Mutating a minibinder against an Actinomycetes monooxygenase

The target was a monooxygenase from Actinomycetes.

Target sequence: MSSATTPSAGIDQARMRQVMGHFATGVTVVTAIHGGAPVGMACQSFTSLSLEPAYISIAPALTSTTYPKVRTAGRFVVNILAEDQQDVCRAMGRSGGDKFAGVDWSPAGNGAPRLAGAVAWIECDIAHELPGGDHVIVIGAVTALDLPRDTAPLMFHKGRYARLVG

Starting binder sequence: GDFFFFFYFFDFDDDMDDEDEEIAYMQYKTLKNSLKKLQDEAQRKTYKKVIKYFENKYKNFPKYEQ

Predicted starting complex, target first:
């Protein structure tokens, strides 16, 4: 039997998203201060990475214009969203306007915004950036941690917000 | 409900305001410099595509080369 299949660079992107969406995740918002003003981006790609050194990773798109502002700041907060924070997540994805209108926040020790109502705040310095196809893998060195609210996290699964059972 | 529409916020680029053009130029220059160091051909091809995306979207980039 001939296996003359040319490797396809063309995994269908819609199919890729469909299959990947079966891996349930939490939802984060990555925040920083740029030019004296808050910036933020919703981030599903957050992962814990290392205990020693204490690292996390995120993977913003190369086409993002929010991530370069975070990179210029050099420091950020990962806000792990609570189950009742869908509107905060949507605000970070909107075009135009002030993403932070109606979003309560206070500065973390590193200056970046801590979003009120989040289940966790993770303060990071940018430690490394690595190529990841059409995204960049950003490794953040953790400098402080907090659990400001004891409630269920916002979940995302198969293109929909979801909740934990139990 | 149409929960599928909420999902696109994680995988799509934000629109830019006018001040973001200088930031976009900074990212564009970063990508071009990174391309010089990349050896993997698939990664290089992707970077070239993204660089072209910026060049097509932002017609004022020559103003920032001073």
């Amino acid at each position: 039997m001939s296996s003359a299949t040319t490797p396809s660079a063309g995994i269908d992107q819609a199919r890729m998203r469909q299959v990947m969406g079966h891996f349930a995740t939490g939802v984060t918002v990555v925040t920083a201060i740029h030019g004296g003003a808050p910036v933020g981006m919703a981030c599903q790609s957050f992962t814990s990475l290392s205990l020693e050194p204490a690292y996390i990773s995120i993977a913003p798109a190369l086409t993002s214009t929010t991530y370069p502002k975070v990179r210029t700041a050099g420091r950020f907060v990962v806000n792990i969203l609570a189950e009742d924070q869908q509107d905060v997540c949507r605000a970070m994805g909107r075009s135009g306007g002030d993403k932070f209108a109606g979003v309560d926040w206070s500065p973390a020790g590193n200056g970046a915004p801590r979003l009120a109502g989040a289940v966790a705040w993770i303060e990071c310095d940018i430690a490394h950036e690595l190529p990841g196809g059409d995204h960049v893998i950003v490794i953040g060195a953790v400098t402080a941690l907090d659990l400001p609210r004891d409630t269920a996290p916002l979940m995302f699964h198969k293109g929909r917000y979801a909740r934990l059972v139990g | 409900g149409d929960f599928f529409f909420f999902f696109y916020f994680f995988d799509f680029d934000d629109d830019m305001d006018d001040e973001d053009e200088e930031i976009a130029y900074m990212q564009y220059k970063t990508l071009k410099n990174s391309l010089k160091k990349l050896q993997d051909e698939a990664q290089r091809k992707t970077y070239k595509k993204v660089i072209k995306y910026f060049e097509n979207k932002y017609k004022n980039f020559p103003k920032y080369e001073q």

Every structure and outcome described here came from computational prediction, and none was measured in an experiment.

The first variant changed binder Leu38 to Ala, in a loop where the leucine had rested against target Pro131. Computed binding went up, and the mutation was kept. Ala38 made no lasting contact, while binder Asp13, far away in sequence, came to lie against target Thr66. The leucine was evidently dispensable, though the contacts did not show why removing it helped.

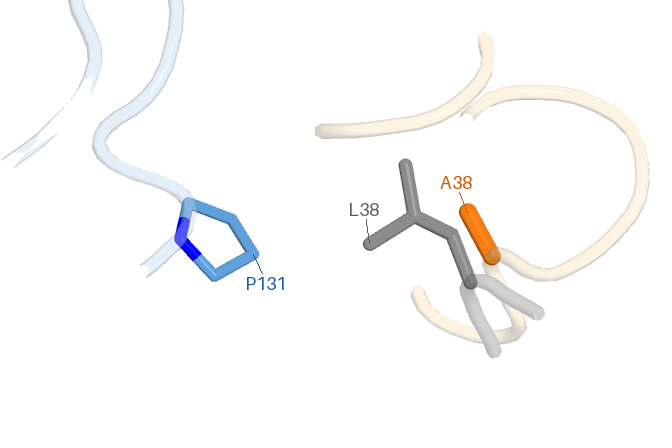
Binder Leu38 to Ala beside target Pro131, with the old side chain in gray, the new one in orange and the target in blue. These views use one predicted model apiece and draw its polar contacts as dashes; the text counts only contacts that most of the models share.

Next came Phe12 to Leu in the binder's long N-terminal loop, where the ring had only grazed target Ala42, Met92 and Gly93. This was predicted to be neutral and was not kept. Leu12 found no stable partner, and the binder shifted, losing loop contacts with target Phe156, Cys43 and Thr66. Those contacts probably contributed little at this stage.

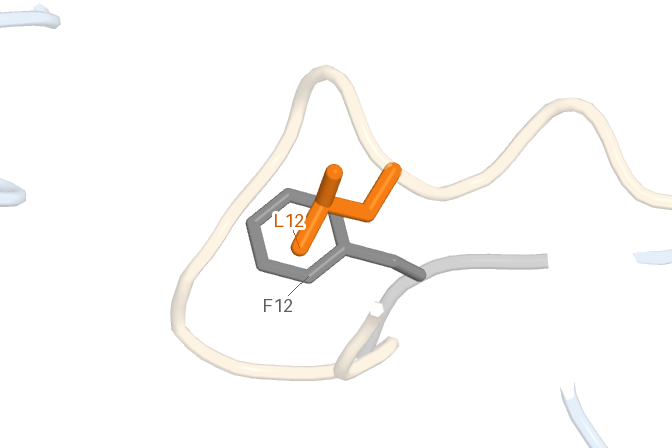
Binder Phe12 to Leu, with the old binder overlaid on the new pose and no target residue near enough to draw.

Another variant combined binder Phe7 to Tyr, Asp13 to Asn, Asp14 to Lys and Tyr47 to Trp. Phe7 had lain against target Phe156, Asp13 had bonded to target Thr66 and Lys99, Asp14 had skimmed target Arg94, and Tyr47 had leaned on target Leu62. Predicted binding was far weaker. In a shifted pose, Tyr7 and Lys14 were disengaged, Asn13 hydrogen-bonded to the backbone of target Cys43, and Trp47 only brushed Leu62. The larger ring may have fitted poorly there, although the loss of negative charge from the loop could also have mattered.

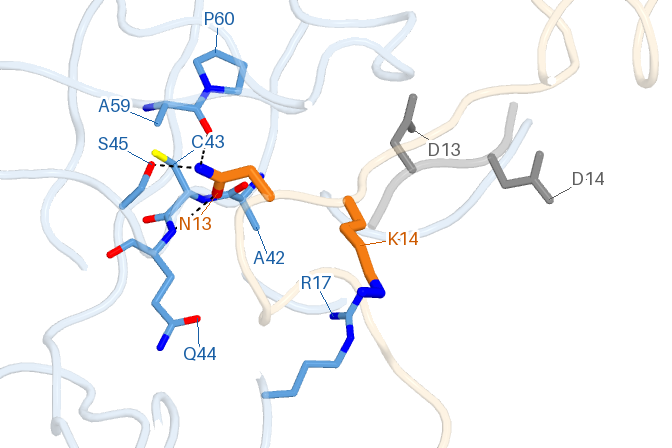
Binder Asp13 to Asn and Asp14 to Lys near target Arg17, Cys43 and Gln44, with the old binder overlaid on the new pose.

Binder Tyr8 to Phe was paired with Asp15 to Gly. The tyrosine had contacted target Arg17, and the aspartate had just reached target Gly96. The variant ranked about level with the best design so far and was set aside. Phe8 settled among target Val27, Ala42, Gln44 and Phe156, and the Gly15 backbone hydrogen-bonded to target Thr65. Binder Phe7 meanwhile left Phe156, so the loop seems to have traded contacts of similar worth.

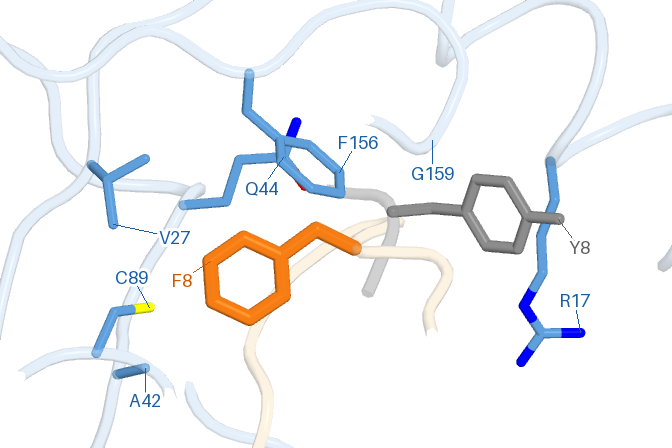
Binder Tyr8 to Phe among target Arg17, Val27, Ala42, Gln44 and Phe156.

In the binder's second helix, Gln43 to Phe came with Val50 to Ile. Gln43 had lain across target Pro131 and Gly133, hydrogen-bonding to the glycine's backbone, and Val50 had touched target Leu62. Computed binding went down sharply. The binder could not be placed reliably, so there were no new contacts to interpret. Both replacements added bulk, and either might have kept the helix from seating.

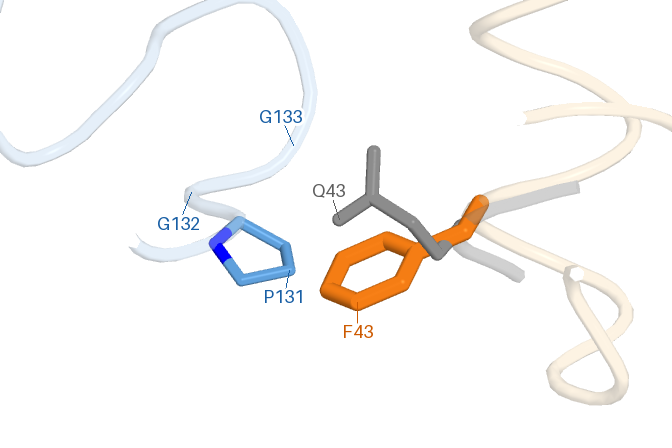
Binder Gln43 to Phe beside target Pro131, Gly132 and Gly133.

Binder Phe6 to Tyr and Met16 to Gly altered loop residues that had no persistent target contact in the best design so far. Predicted binding was improved, and both were carried forward with Ala38. Tyr6 lay against target Arg17 and Lys158, Gly16 grazed target Gly96, and binder Phe7 lost target Phe156. Tyrosine may have suited those polar, basic neighbors, or glycine may have freed the loop to settle, but neither was tested alone.

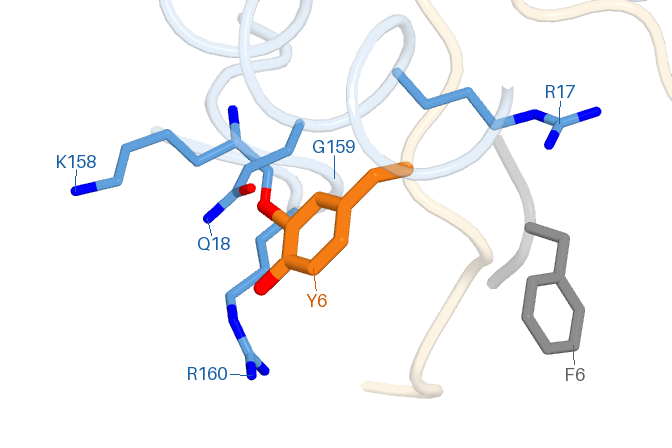
Binder Phe6 to Tyr near target Arg17 and Lys158, with the old binder superposed on the new pose.

Binder Tyr8 to Phe and Asp15 to Gly then recurred on this new background, where Tyr8 touched target Met20 and the Asp15 backbone hydrogen-bonded to target Ser95. Predicted binding was essentially unchanged, and the pair was not kept. Phe8 made only glancing contact with target Arg17 and His135, as did Gly15 around Ser95. Neither the tyrosine hydroxyl nor the aspartate side chain seemed important.

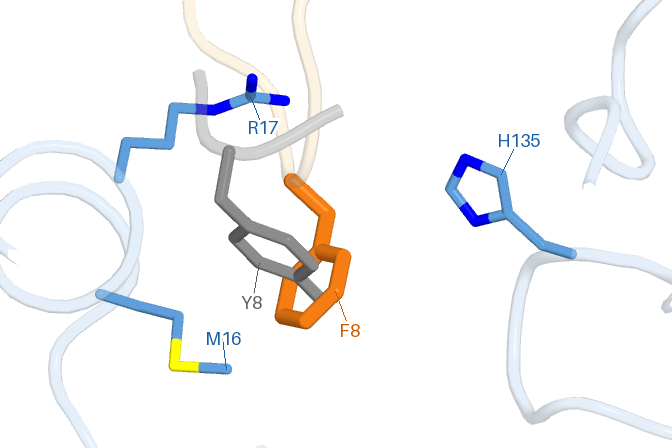
Binder Tyr8 to Phe near target Met16, Arg17 and His135, with the old binder superposed on the new pose.

The next variant joined binder Thr30 to Trp with Gln43 to Leu. Thr30, in the first helix, had scarcely reached target Arg71, while Gln43 held its hydrogen bond to target Gly133. Together they were predicted to be neutral, and the best design so far stood. In a shifted pose, Trp30 spread over target Leu62, Arg71 and Val136, and Leu43 stayed against target Pro131 and Gly133 without the hydrogen bond. A gain from the large ring may have offset the loss of that bond.

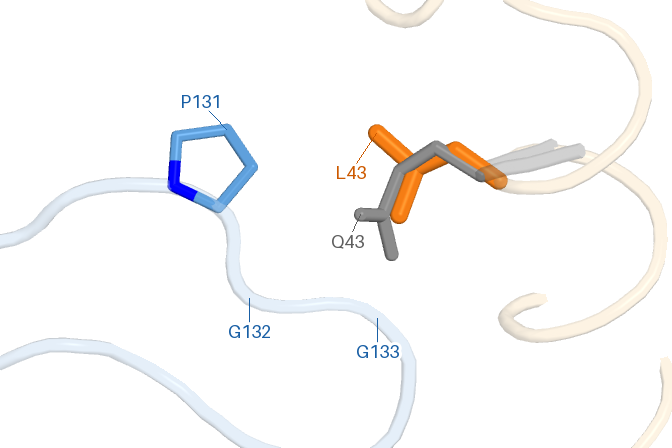
Binder Gln43 to Leu beside target Pro131, Gly132 and Gly133.

Binder Asp13 to Asn, Asp14 to Trp, Leu31 to Thr and Thr46 to Gln were made together. Asp13 had no regular partner by then, Asp14 had skimmed target Thr65, Ser95 and Lys99, Leu31 had met target Leu62, and Thr46 had covered target Gly133 and Asp134. The variant ranked worse. Asn13 made only faint contacts, Trp14 reached target Gly93, and Gln46 kept the threonine's partners, but Thr31 let go of Leu62. Losing that hydrophobic contact was a plausible cause, though not an isolated one.

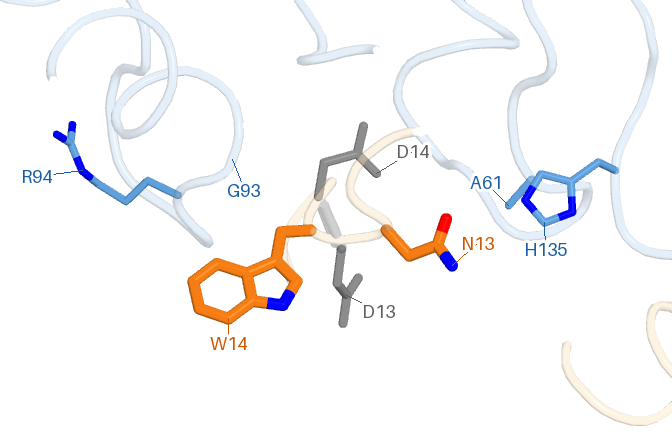
Binder Asp14 to Trp and Asp13 to Asn near target Ala61, Gly93 and His135, with the old binder overlaid on the new pose.

Then came binder Tyr6 to Thr, Glu19 to Asp, Asp20 to Ala and Phe54 to Leu. Tyr6 had contacted target Arg17 and Lys158, Glu19 had been free, Asp20 had formed a salt bridge with target Lys69, and Phe54 had touched target Thr63. Predicted binding was reduced. The binder moved, Thr6 hardly reached Arg17, and Ala20 and Leu54 were disengaged. Because Asp19 took over the salt bridge, the missing aromatic rings were the likelier explanation.

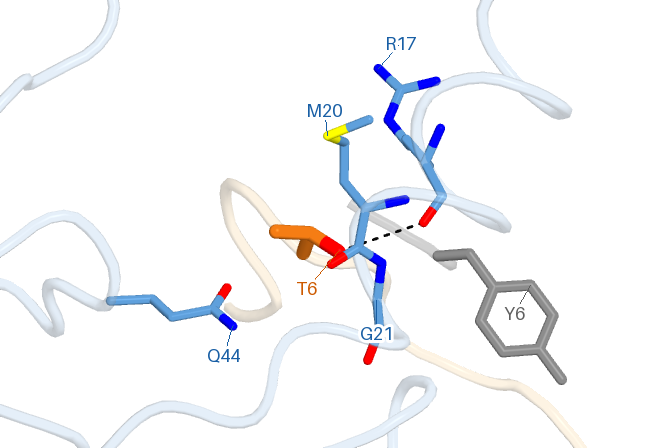
Binder Tyr6 to Thr near target Arg17, Met20 and Gln44, with the old binder overlaid on the new pose.

A further variant carried binder Asp15 to Gly, Thr30 to Trp, Glu41 to Pro and Pro62 to Asp. The Asp15 backbone had bonded to target Ser95, Thr30 had brushed target Arg71, and the other two had no lasting contact. Computed binding went up, and all four mutations were kept. Gly15, Pro41 and Asp62 did not engage the target, whereas Trp30 again covered target Leu62, Arg71 and Val136, this time with binder Gln43 intact. Binder Ile23 gained target Thr65, and binder Tyr6 lost target Arg17. The tryptophan's broad nonpolar surface was the most visible advantage, but the other mutations could have helped through backbone shape or charge.

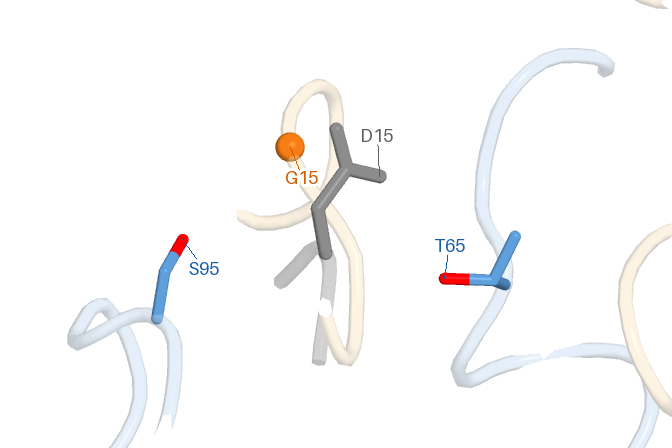
Binder Asp15 to Gly near target Thr65 and Ser95.

On that design, binder Gln43 to Ile was combined with Tyr53 to Gln. Gln43 had still been holding target Pro131 and Gly133, and Tyr53 had rested on target Thr63. The pair was predicted to be strongly deleterious. In the altered pose, Ile43 kept only Pro131, Gln53 scarcely met Thr63, and binder Thr46 came off Gly133. The second helix appeared loosened at both ends, perhaps because a beta-branched residue fitted poorly at one and a ring was missing at the other.

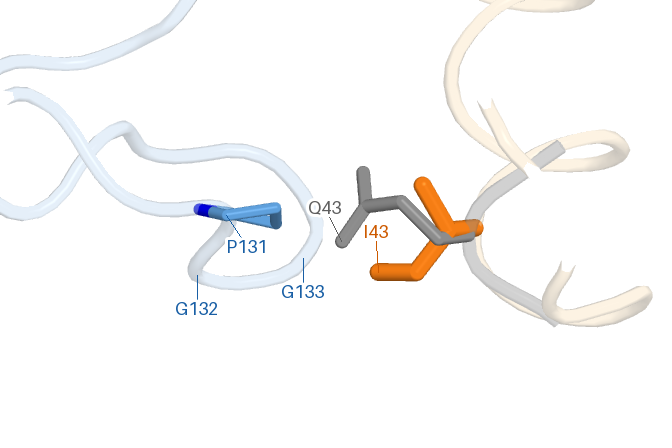
Binder Gln43 to Ile beside target Pro131, Gly132 and Gly133.

Binder Phe7 to Ala and Asp20 to Trp replaced a ring that now lay on target Arg17 and a carboxylate paired with target Lys69. This variant ranked far worse. Ala7 made no stable contact, and Trp20 touched Lys69 but could not complement its charge. The pose changed, and binder Phe12 left target Ala42 and Cys89, suggesting that one or both original residues had helped hold the loop in place.

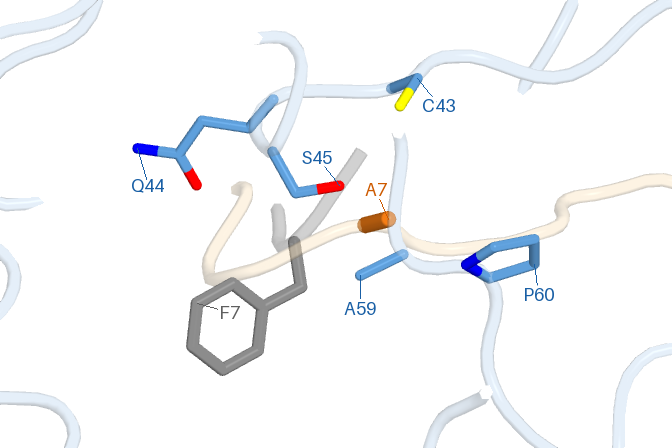
Binder Phe7 to Ala near target Cys43, Gln44 and Ser45, with the old binder superposed on the new pose.

The next set was binder Phe10 to Asn, Phe12 to Tyr, Asp17 to Ala and Val50 to Gln. Phe10 had grazed target His135, Phe12 had sat against target Ala42 and Cys89, Asp17 had paired with target Lys69, and Val50 had touched target Leu62. Predicted binding was much weaker. The binder shifted and all three mutated loop residues disengaged, while Gln50 stayed on Leu62. The lost salt bridge, the displaced ring and a polar amide against leucine could each have contributed.

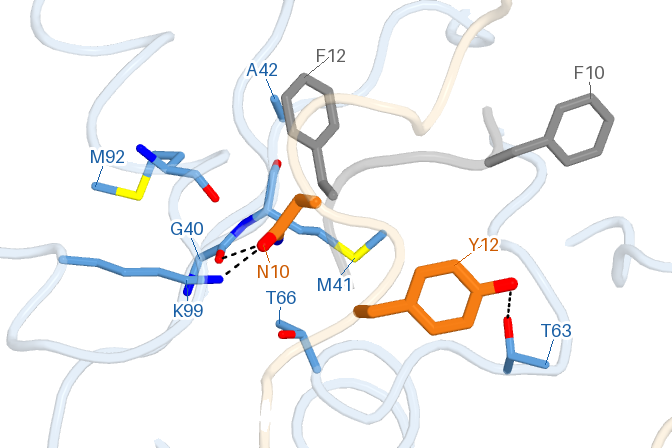
Binder Phe12 to Tyr and Phe10 to Asn near target Ala42, Thr66 and Met92, with the old binder superposed on the new pose.

Binder Tyr8 to Glu accompanied Gln43 to Thr. Tyr8 had lightly touched target Gln44 and Phe156, and Gln43 had occupied its usual place on target Pro131 and Gly133. Computed binding went down. Glu8 just reached Gln44 and Thr43 just reached Pro131, and as the pose moved, binder Trp30 lost target Val136. Threonine was probably too short to replace the glutamine, although the new charge at position 8 could not be excluded.

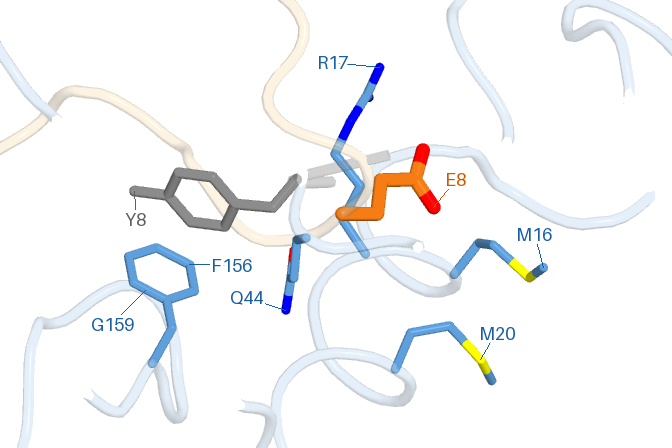
Binder Tyr8 to Glu among target Arg17, Gln44 and Phe156.

Binder Phe7 to Tyr was then made alone, at the ring lying against target Arg17. Predicted binding was about the same, and phenylalanine was retained. Tyr7 kept the arginine contact, so the ring seemed to matter more than the hydroxyl. This also hinted that the other mutations explained the earlier large drop involving Tyr7, though the background had differed.

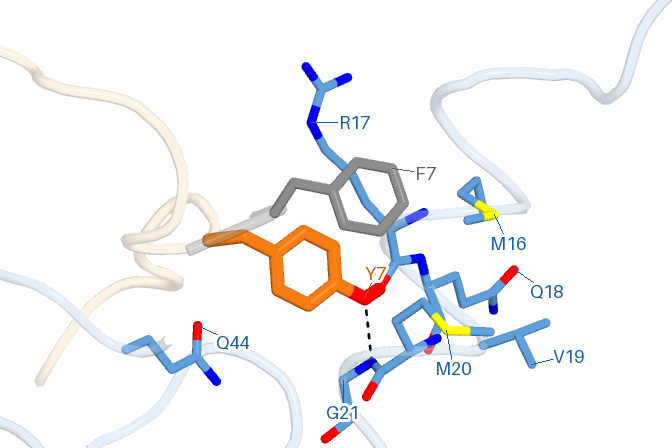
Binder Phe7 to Tyr near target Arg17, Met20 and Gln44.

Binder Phe7 to Leu, Phe12 to Leu, Asp17 to Tyr and Ile23 to Asn came together. Phe7 had contacted target Arg17, Phe12 target Ala42 and Cys89, and Asp17 target Lys69, while Ile23 had spanned target Thr65, Pro68 and Lys69. The combination was predicted to be deleterious. Leu7 disengaged, Leu12 moved to target Gln44, Tyr17 exchanged the salt bridge for contact with target Ser95, and Asn23 kept only Lys69. Both nonpolar contact and charge pairing had diminished, and either could explain the result.

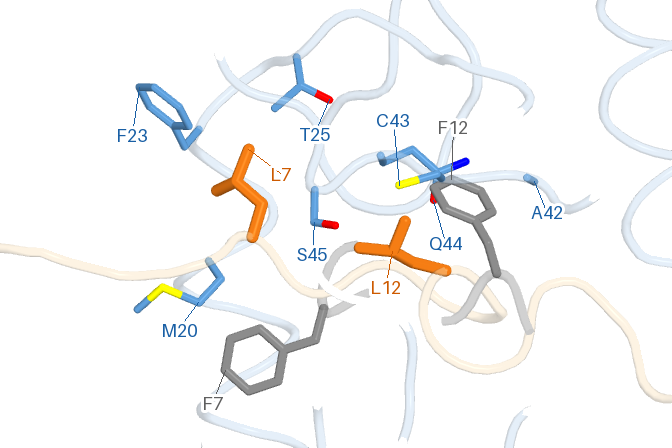
Binder Phe12 to Leu and Phe7 to Leu near target Met20, Ala42 and Gln44, with the old binder overlaid on the new pose.

The best design overall carried Phe6 to Tyr, Asp15 to Gly, Met16 to Gly, Thr30 to Trp, Leu38 to Ala, Glu41 to Pro and Pro62 to Asp. It ranked far better than the starting binder, and its interface was predicted with confidence.

Final binder sequence: GDFFFYFYFFDFDDGGDDEDEEIAYMQYKWLKNSLKKAQDPAQRKTYKKVIKYFENKYKNFDKYEQ

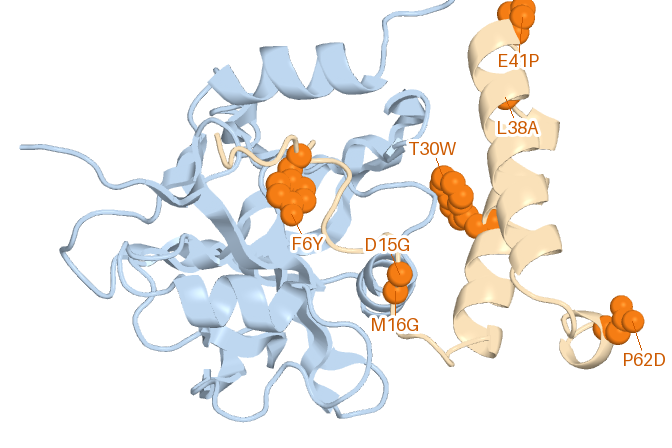
The final complex, with the target in pale blue, the binder in pale orange and side chains that differ from the start as orange spheres.

The predictions favored a binder whose helices surrounded target Leu62 with hydrophobic and aromatic side chains, here Trp30, Leu31, Tyr47 and Val50. Alongside them, binder Ile23 covered target Pro68, binder Tyr53 and Phe54 lay on target Thr63, and binder Gln27 hydrogen-bonded to target Arg71 and the Leu62 backbone. At binder position 43 they favored glutamine, which could reach the backbone of target Gly133, and at position 38 alanine over leucine. The long loop was more adaptable, but in the final pose it offered rings at positions 7 and 12 to target Arg17, Ala42 and Cys89, and acidic residues at 17 and 20 to target Lys69.

The predictions disfavored polar replacements at binder positions 23, 31 and 50, tryptophan at 47, aromatic or beta-branched residues at 43, and removal of the contacting rings or the charges facing target Lys69. These cautions all came from variants with several mutations, so they were firmer for the combinations than for any single residue.